Reading a nanobody interface with a beetle PX domain

The target is a PX domain-containing protein from a ladybird beetle (Coccinellidae), and the sequence shown may be just one domain of it.

Target sequence: MTQISGGEKKNLVFEIISARIQEEVNERKYVIYNLQVRHLSGNDDLRPSLIERRYSQFLNLYNSLKIEYPELLVSIDFPKKVLLGNFDNDLISTRSIGFETLLKHIAANSLLRNSKSLVIFLQEPEVTQAKELMAKNLHGQFPY

Starting nanobody: EVQLVESGGGLVQAGGSLRLSCVASGISLEDKELAWYRQPPGNERDWVATIFGDETEYADSVKGRFTVSRDNAKNTLYLQMNSLEPEDTATYYCWDDDDDIWGQGTLVTVSS

In silico complex, binder last:
Amino acid sequence: MTQISGGEKKNLVFEIISARIQEEVNERKYVIYNLQVRHLSGNDDLRPSLIERRYSQFLNLYNSLKIEYPELLVSIDFPKKVLLGNFDNDLISTRSIGFETLLKHIAANSLLRNSKSLVIFLQEPEVTQAKELMAKNLHGQFPY
Amino acid sequence: EVQLVESGGGLVQAGGSLRLSCVASGISLEDKELAWYRQPPGNERDWVATIFGDETEYADSVKGRFTVSRDNAKNTLYLQMNSLEPEDTATYYCWDDDDDIWGQGTLVTVSS
């Protein structure tokens, strides 16, 4: 029987390198976290990827992993969801540390780094691209 | 199947009030970041209000006139709209920001 889950092991290195407040005239403000992903394997060093993620995408990753591997996530103190104060520099910094801690924990465990939840998280559209596509669809109107 | 269904739209005179409902099925709204958006005829969709837990936030254009709330027992998000103005005429959508699920919308027309 062929293995259904890809068993290829890669050394993943995650880093939250920056964050910014995204402001748009017709949208509620939100914070974008810039995530660098490096794949290190053997003699090959893949180009790092830079991807944009917001708090809710990290939360979905965390919650999905808690469902898949609850015992492996018990030690993780994931940043609390709040509505007010999201743009305070202290909260953004604390969240950046918390997201990076989660991602480093994922990278250190073969079950977590090979999880479907992580694959989905890494393949999600970037926040800015998804917002632009949504705006075009709404502006282009609904089918009749 | 997961759905968000808005209702409560209609024709109302300026200065009037309406309450919109957004009923969820197939998913719980508890502990979700939920929002209302509106799309005026011929214009882009605008953010109106957001709720998470007991916290709420509003666009400047609706502060003091609109109130967002949630009833977890009924799995329903509400938007109370008071002191309606013709500029509030739009199709109103609810959005589950956490799951990226939109309703189909309900039309509000405010006549002068």
């Amino acid at each position: 029987m062929t293995q259904i889950s890809g068993g290829e092991k890669k050394n993943l290195v995650f880093e939250i390198i920056s964050a910014r407040i995204q402001e748009e005239v017709n949208e509620r403000k939100y914070v974008i976290y810039n995530l660098q992903v490096r794949h290190l394997s053997g003699n090959d060093d893949l180009r790092p990827s830079l991807i944009e993620r917001r708090y809710s995408q990290f939360l979905n990753l965390y919650n999905s992993l808690k469902i898949e591997y609850p015992e492996l996530l018990v030690s993780i103190d994931f940043p609390k969801k709040v509505l007010l104060g999201n743009f305070d520099n202290d909260l953004i910094s604390t969240r950046s540390i918390g997201f990076e801690t989660l991602l480093k924990h994922i990278a250190a465990n073969s079950l977590l780094r090979n999880s479907k939840s992580l694959v989905i998280f890494l393949q999600e559209p970037e926040v800015t691209q998804a917002k632009e596509l949504m705006a075009k669809n709404l502006h282009g109107q609904f089918p009749y | 199947e997961v759905q968000l269904v808005e209702s409560g739209g209609g024709l109302v005179q300026a200065g009037g009030s309406l309450r919109l409902s957004c009923v969820a099925s197939g998913i719980s709204l508890e502990d979700k970041e939920l929002a209302w958006y509106r799309q005026p005829p011929g214009n882009e969709r605008d953010w109106v209000a957001t709720i998470f837990g007991d916290e709420t936030e509003y666009a400047d254009s609706v502060k003091g006139r609109f109130t967002v709330s949630r009833d977890n027992a009924k799995n329903t998000l509400y938007l109370q709209m008071n002191s309606l103005e013709p500029e509030d005429t739009a199709t109103y959508y609810c959005w589950d920001d956490d799951d990226d699920i939109w309703g189909q919308g309900t039309l509000v027309t405010v006549s002068s």

The target's site includes strand residues Glu27 and Arg28, loop residues Asn26, Arg54 and Lys81 to Leu84, and helix residues Ser56, Asn60 and Met134. Numbering runs sequentially along each chain, without an antibody scheme. All structures and binding effects here are computed, and none is measured.

Each step makes substitutions in the template, the best nanobody so far. Its binding loops are called CDR1, CDR2 and CDR3.

What does E33Q+T50W+F52D+D97S do to the starting nanobody? Its Glu33 forms salt bridges with target Arg28 and Lys81, and Asp97 with target Arg54. In CDR2, Thr50 lies against target Arg28 and Leu83, while Phe52 covers target Lys81, Val82 and Leu83.

Prediction: The variant is a poorer predicted binder and is dropped. It has no reliable placement on the target. Removing two acids that face basic residues may hurt, as may putting a charge against a greasy patch.

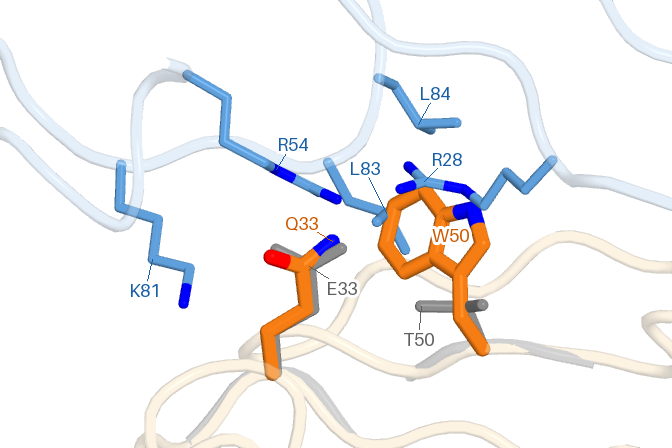
E33Q and T50W, laid onto the template's pose near target Arg28, Lys81 and Leu83, with old side chains gray, new ones orange and target residues blue. In every panel, a dashed line is a polar contact in that particular model; the description keeps to bonds found in a majority of the models.

What about E33D+T50I+F52Y+E57D? This shortens Glu33 and also CDR2's Glu57, which pairs with target Arg28. Thr50 and Phe52, both against target Leu83, become slightly larger.

Prediction: The calculation disfavors the set, and the template stays. No dependable pose emerges. Aspartate keeps the charge but may lack the reach, though four simultaneous changes leave the cause open.

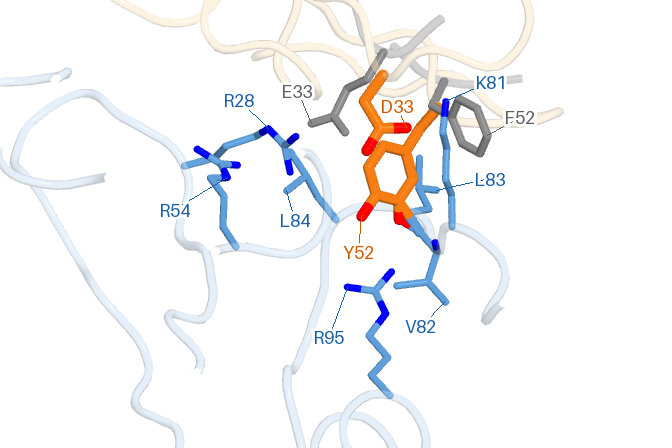
F52Y and E33D near target Arg28, Lys81, Val82 and Leu83.

How does S28T+F52L+E57I+W95L fare? The binder's Ser28 in CDR1 and Trp95 in CDR3 have no lasting target contact. Phe52 covers target Lys81 to Leu83, and Glu57 holds its salt bridge with target Arg28.

Prediction: This variant is predicted to bind more tightly and becomes the template. Leu52 keeps the same partners, Ile57 meets target Leu83, and Leu95 rests on target Arg28, while Thr28 stays free. The binder's Asp97 gains a salt bridge with target Arg28, and Asp31 a backbone hydrogen bond to target Lys81. Binder Glu33 loses its hold on that lysine, and framework Tyr37 its hydrogen bond to target Glu27. Aliphatic side chains plausibly suit the hydrophobic loop and the arginine's carbon stem, but none can be credited alone.

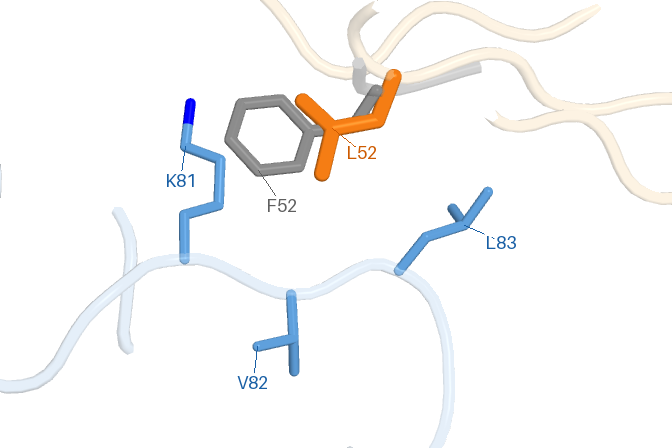
F52L beside target Lys81, Val82 and Leu83.

What follows from L52P+I57N+D97P+I101P? The binder's Leu52 and Ile57 share target Leu83, Asp97 pairs with target Arg28 and Arg54, and Ile101 in CDR3 has no regular partner.

Prediction: The set is computed to be strongly unfavorable and is discarded. The complex cannot be modelled with confidence. Three prolines may distort the loops, and Asp97's charge is gone as well.

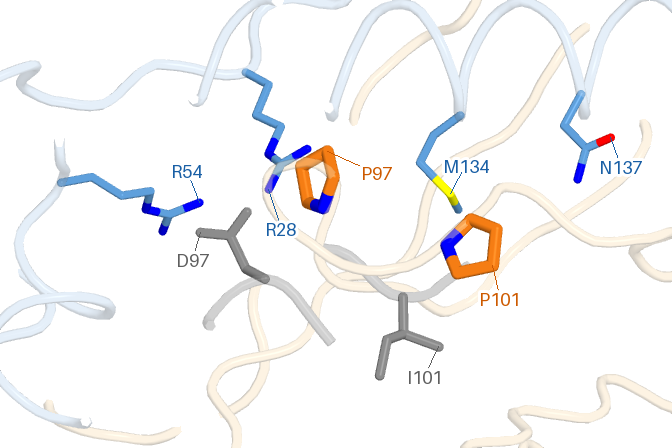
D97P and I101P, laid onto the template's pose near target Arg28, Arg54 and Met134.

Where does E33I+I57V+D97A+D98I lead? The binder's Glu33 now only grazes target Lys81 and Leu83, and Ile57 sits on Leu83. Asp97 holds both target arginines, while Asp98 has a salt bridge with target Lys81 and a backbone hydrogen bond with target Ser56.

Prediction: The variant is predicted to bind far more weakly, so the template stands. No clear docking results. A likely cause is the loss of two CDR3 acids facing a positively charged surface.

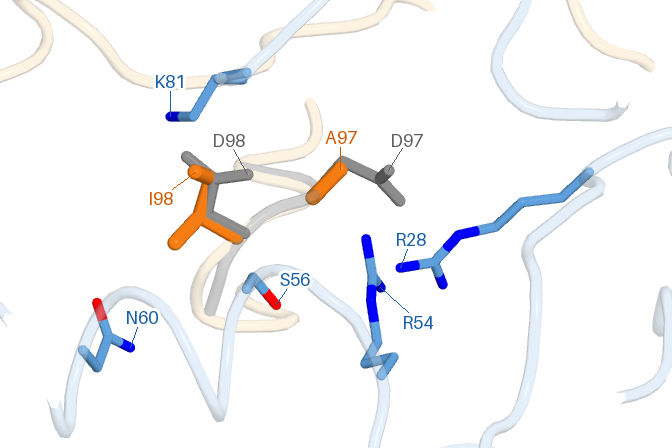
D98I and D97A, laid onto the template's pose near target Arg28, Arg54, Ser56 and Lys81.

What happens with T28S+L52Y+I57E+L95W? Three positions return to their starting residues, and position 52 becomes aromatic again. The binder's Thr28 is free, Leu52 covers target Lys81 to Leu83, Ile57 touches target Leu83, and Leu95 touches target Arg28.

Prediction: These substitutions are predicted to diminish binding and are not kept. The pose shifts, Tyr52 misses target Val82, and Trp95 finds no stable partner. Binder Glu57 and Glu33 regain salt bridges with target Arg28 and Lys81, respectively, but Asp97 loses Arg28 and Asp31 loses Lys81. The aliphatic arrangement seems worth more than the restored ion pairs.

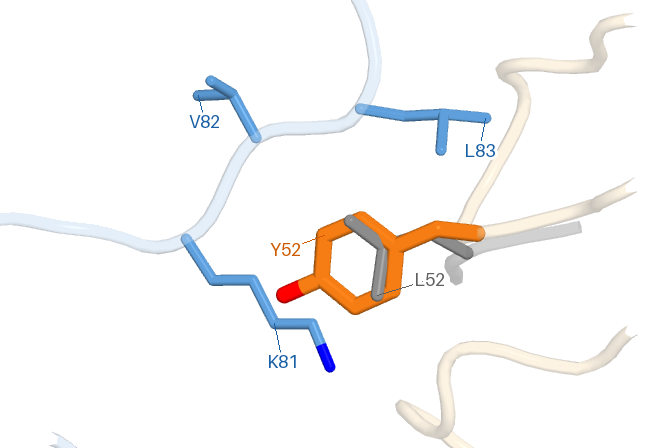
L52Y beside target Lys81, Val82 and Leu83.

How about L52I+D99S+D100Y+I101D? The binder's Leu52 lies along the target's Lys81 loop. In CDR3, Asp99 brushes target Asn60, Asp100 forms a salt bridge with target Arg28, and Ile101 is unengaged.

Prediction: This is a much poorer predicted binder, and it is set aside. Its placement is uncertain. An acid at 101 may be no substitute for one at 100, and isoleucine's earlier branching could also fit badly at 52.

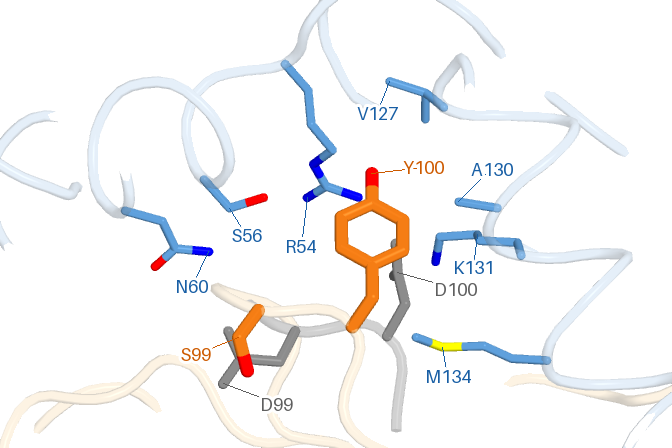
D100Y and D99S near target Arg54, Asn60 and Met134.

What comes of L29I+E33V+G53N+D99N? The binder's Leu29 in CDR1 and Gly53 in CDR2 keep no contact with the target. Glu33 skims target Lys81 and Leu83, and Asp99 skims target Asn60.

Prediction: The calculation favors this variant, which becomes the template. The pose shifts, Val33 settles against target Lys81, and framework Trp102 leaves target Met134. Ile29 and Asn53 make no steady contact, and Asn99 still only brushes target Asn60. Valine may fit the lysine's carbon stem better than a loosely engaged acid, although the others could contribute by shaping the loops.

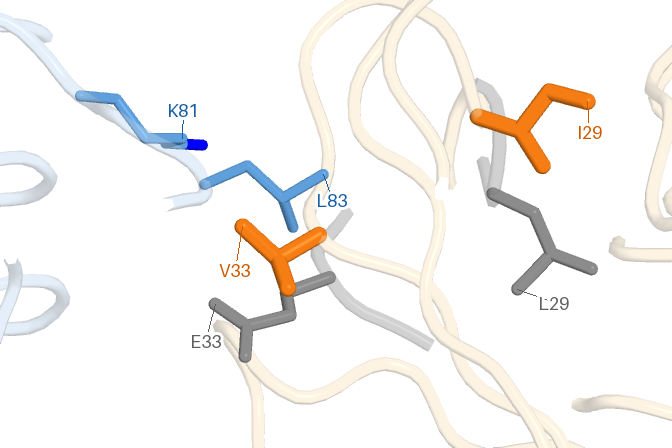
E33V and L29I near target Lys81 and Leu83.

What does the pair L95M+D100E do? Within CDR3, Leu95 rests on target Arg28, and Asp100 now forms salt bridges with both target Arg28 and Arg54.

Prediction: The pair is predicted to diminish binding sharply and is dropped. Met95 loses the contact with Arg28, and Glu100 only grazes target Arg54 and Ala130. The pose moves, taking Val33 off target Lys81, and framework Trp47's renewed contacts with target Asn26 and Arg28 do not appear to compensate. Charge alone seems insufficient, since both longer side chains miss the original interactions.

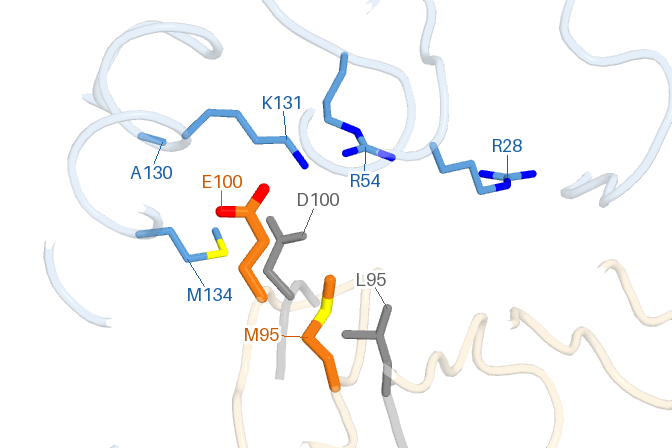
D100E and L95M near target Arg28, Arg54 and Ala130.

And K32L+V33I, both in CDR1? The binder's Lys32 lies at the edge of target Lys81, and Val33 presses against it.

Prediction: The pair is predicted to boost binding and enters the template. Leu32 remains peripheral, Ile33 keeps the packing on Lys81, and framework Tyr37 loses its contact with target Asn26. The contacts hardly explain the gain, but removing a positive charge near the lysine or adding a little hydrophobic surface could help. Ile33 also appeared in an earlier disfavored set, so that result probably reflected its context.

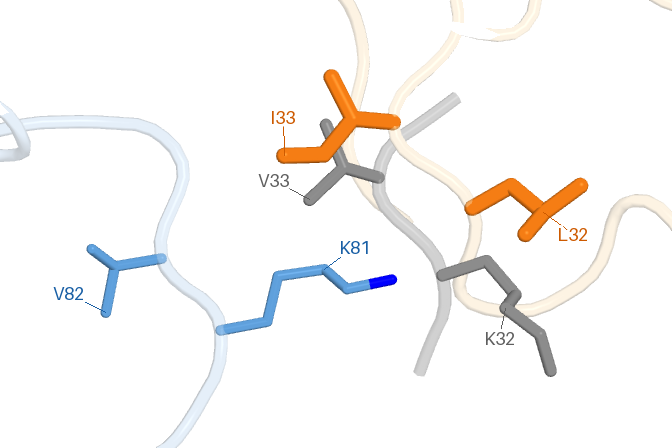
V33I and K32L beside target Lys81 and Val82.

What is the effect of L32Y+D97E+N99L+D100E? The binder's Leu32 and Asn99 lightly touch target Lys81 and Asn60, respectively. Asp97 and Asp100 each pair with target Arg28 and Arg54, and Asp97 adds backbone hydrogen bonds with both.

Prediction: The calculation strongly disfavors the set, leaving the template unchanged. No trustworthy pose is found. Both acids keep their charge, which again hints that length matters beside these arginines.

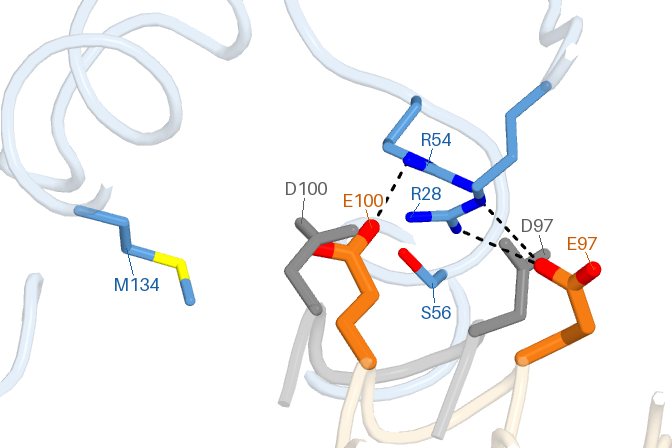
D100E and D97E near target Arg28 and Arg54.

How does T56Y+I57F+D100E+I101F turn out? In CDR2, Thr56 brushes target Leu83, while Ile57 lies on target Leu83 and Leu84. Asp100 holds the two target arginines, and Ile101 is free.

Prediction: Binding is predicted to be far weaker, and the variant is discarded without a settled pose. The rings may crowd the interface. Glu100 is also common to three strongly disfavored variants, though it is never tested alone.

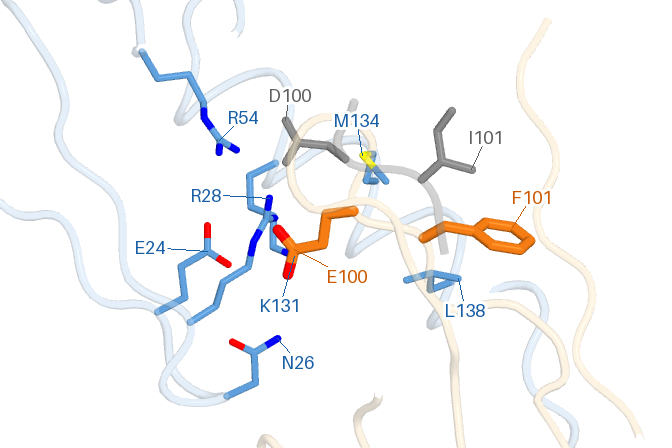
D100E and I101F, laid onto the template's pose near target Arg28, Arg54 and Met134.

What about L52I+E55N+D97Y+D98F? The binder's Leu52 and Glu55 both contact target Leu83. Asp97 pairs with the target arginines, and Asp98 with target Lys81 and Ser56.

Prediction: These substitutions are computed to be highly unfavorable and are not carried forward. The binding mode is unresolved. Aromatic rings cannot replace the salt bridges, and they probably need more room than the aspartates.

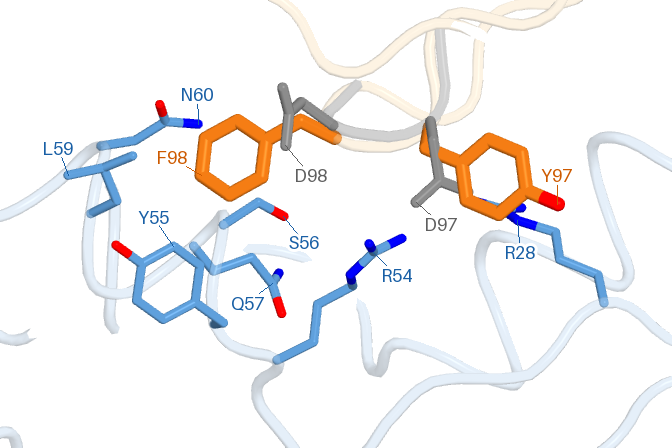
D97Y and D98F, laid onto the template's pose near target Arg28, Arg54 and Ser56.

What if I33E+L52F+I57E+N99D restores four starting residues? The binder's Ile33, Leu52 and Ile57 together cover target Lys81 to Leu84, while Asn99 grazes target Asn60.

Prediction: The result is a far poorer predicted binder with no convincing pose, so the template holds. Residues that worked in the starting arrangement apparently no longer fit, perhaps because the shifted pose relies on aliphatic packing along this loop.

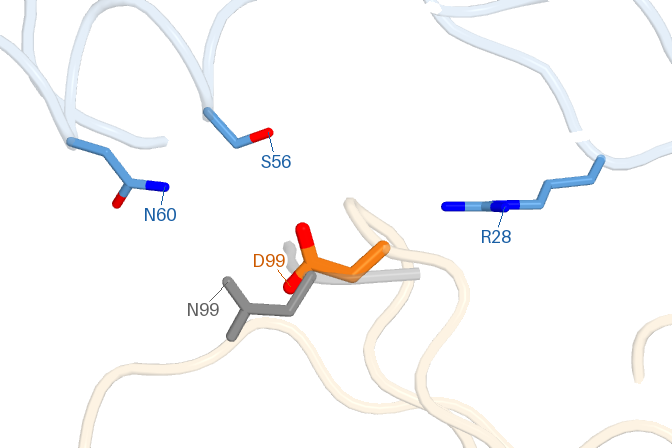
N99D, laid onto the template's pose near target Arg28, Ser56 and Asn60.

Where does D31N+L52Y+L95S+D100P leave the design? The binder's Asp31 has a backbone hydrogen bond with target Lys81, and Leu52 covers the same loop. Leu95 and Asp100 both engage target Arg28, with Asp100 also reaching target Arg54.

Prediction: The variant is heavily disfavored by the calculation and is dropped. It cannot be placed reliably. Losing both packing and charge pairing at Arg28 is a plausible cause.

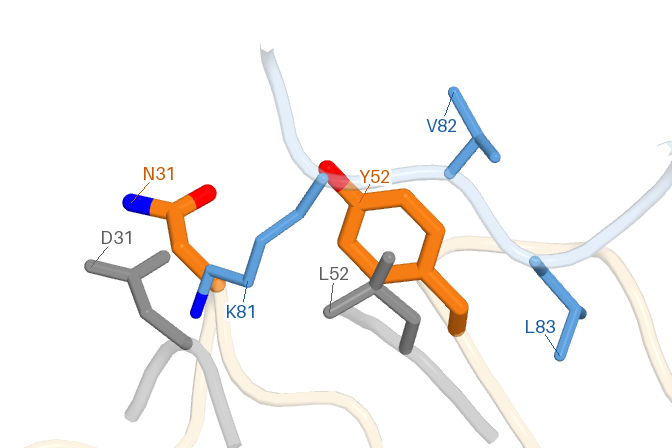
L52Y and D31N near target Lys81, Val82 and Leu83.

What does T50W+L52K+I57P+L95K bring? The binder's Thr50, Leu52 and Ile57 surround target Leu83, and Leu95 rests on target Arg28.

Prediction: The variant is predicted to bind much more weakly and is discarded. No firm pose appears. The new lysines would face target Lys81 and Arg28, inviting repulsion, while tryptophan and proline may disrupt the fit around Leu83.

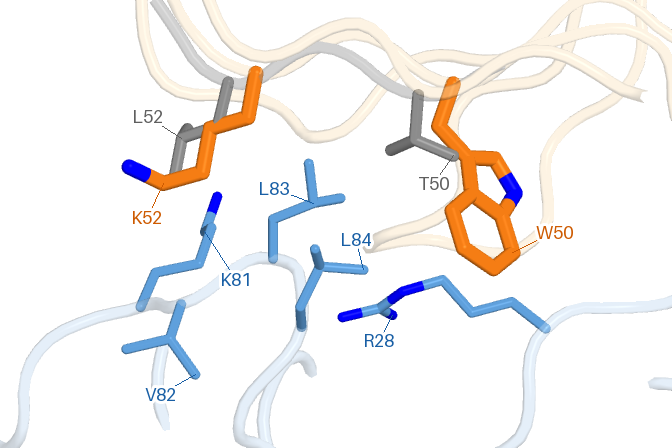
L52K and T50W near target Arg28, Lys81 and Leu83.

The best design is therefore the template reached with K32L+V33I. It carries S28T+L29I+K32L+E33I+F52L+G53N+E57I+W95L+D99N relative to the start, has a confidently modelled interface, and is a far better predicted binder.

Final nanobody: EVQLVESGGGLVQAGGSLRLSCVASGITIEDLILAWYRQPPGNERDWVATILNDETIYADSVKGRFTVSRDNAKNTLYLQMNSLEPEDTATYYCLDDDNDIWGQGTLVTVSS

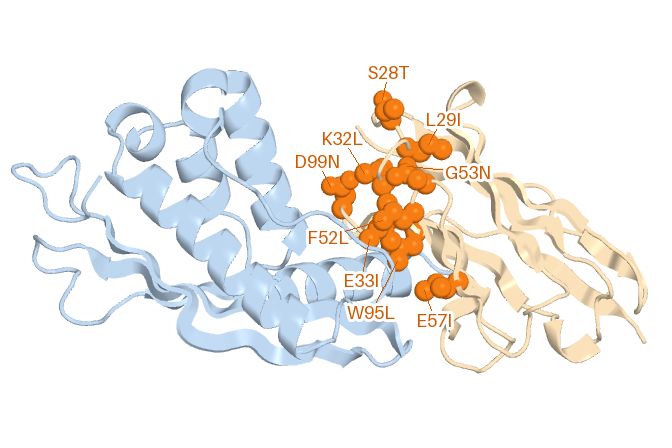
The whole final complex, with the target pale blue, the binder pale orange and side chains that differ from the start as orange spheres.

For this target, the predictions favor short acids in CDR3: Asp97 and Asp100 against target Arg28 and Arg54, and Asp98 against target Lys81 and Ser56. They also favor medium-sized aliphatic side chains, with Ile33, Leu52 and Ile57 along target Lys81 to Leu84 and Leu95 on target Arg28. Binder Thr50 and Glu55 complete the packing around target Leu83, and Asp31 adds a backbone hydrogen bond to target Lys81.

The predictions disfavor sets that remove or lengthen those three CDR3 aspartates, or that put prolines, bulky rings or positive charges at the contact positions. Because every step changes several residues, these preferences are better supported as a pattern than position by position.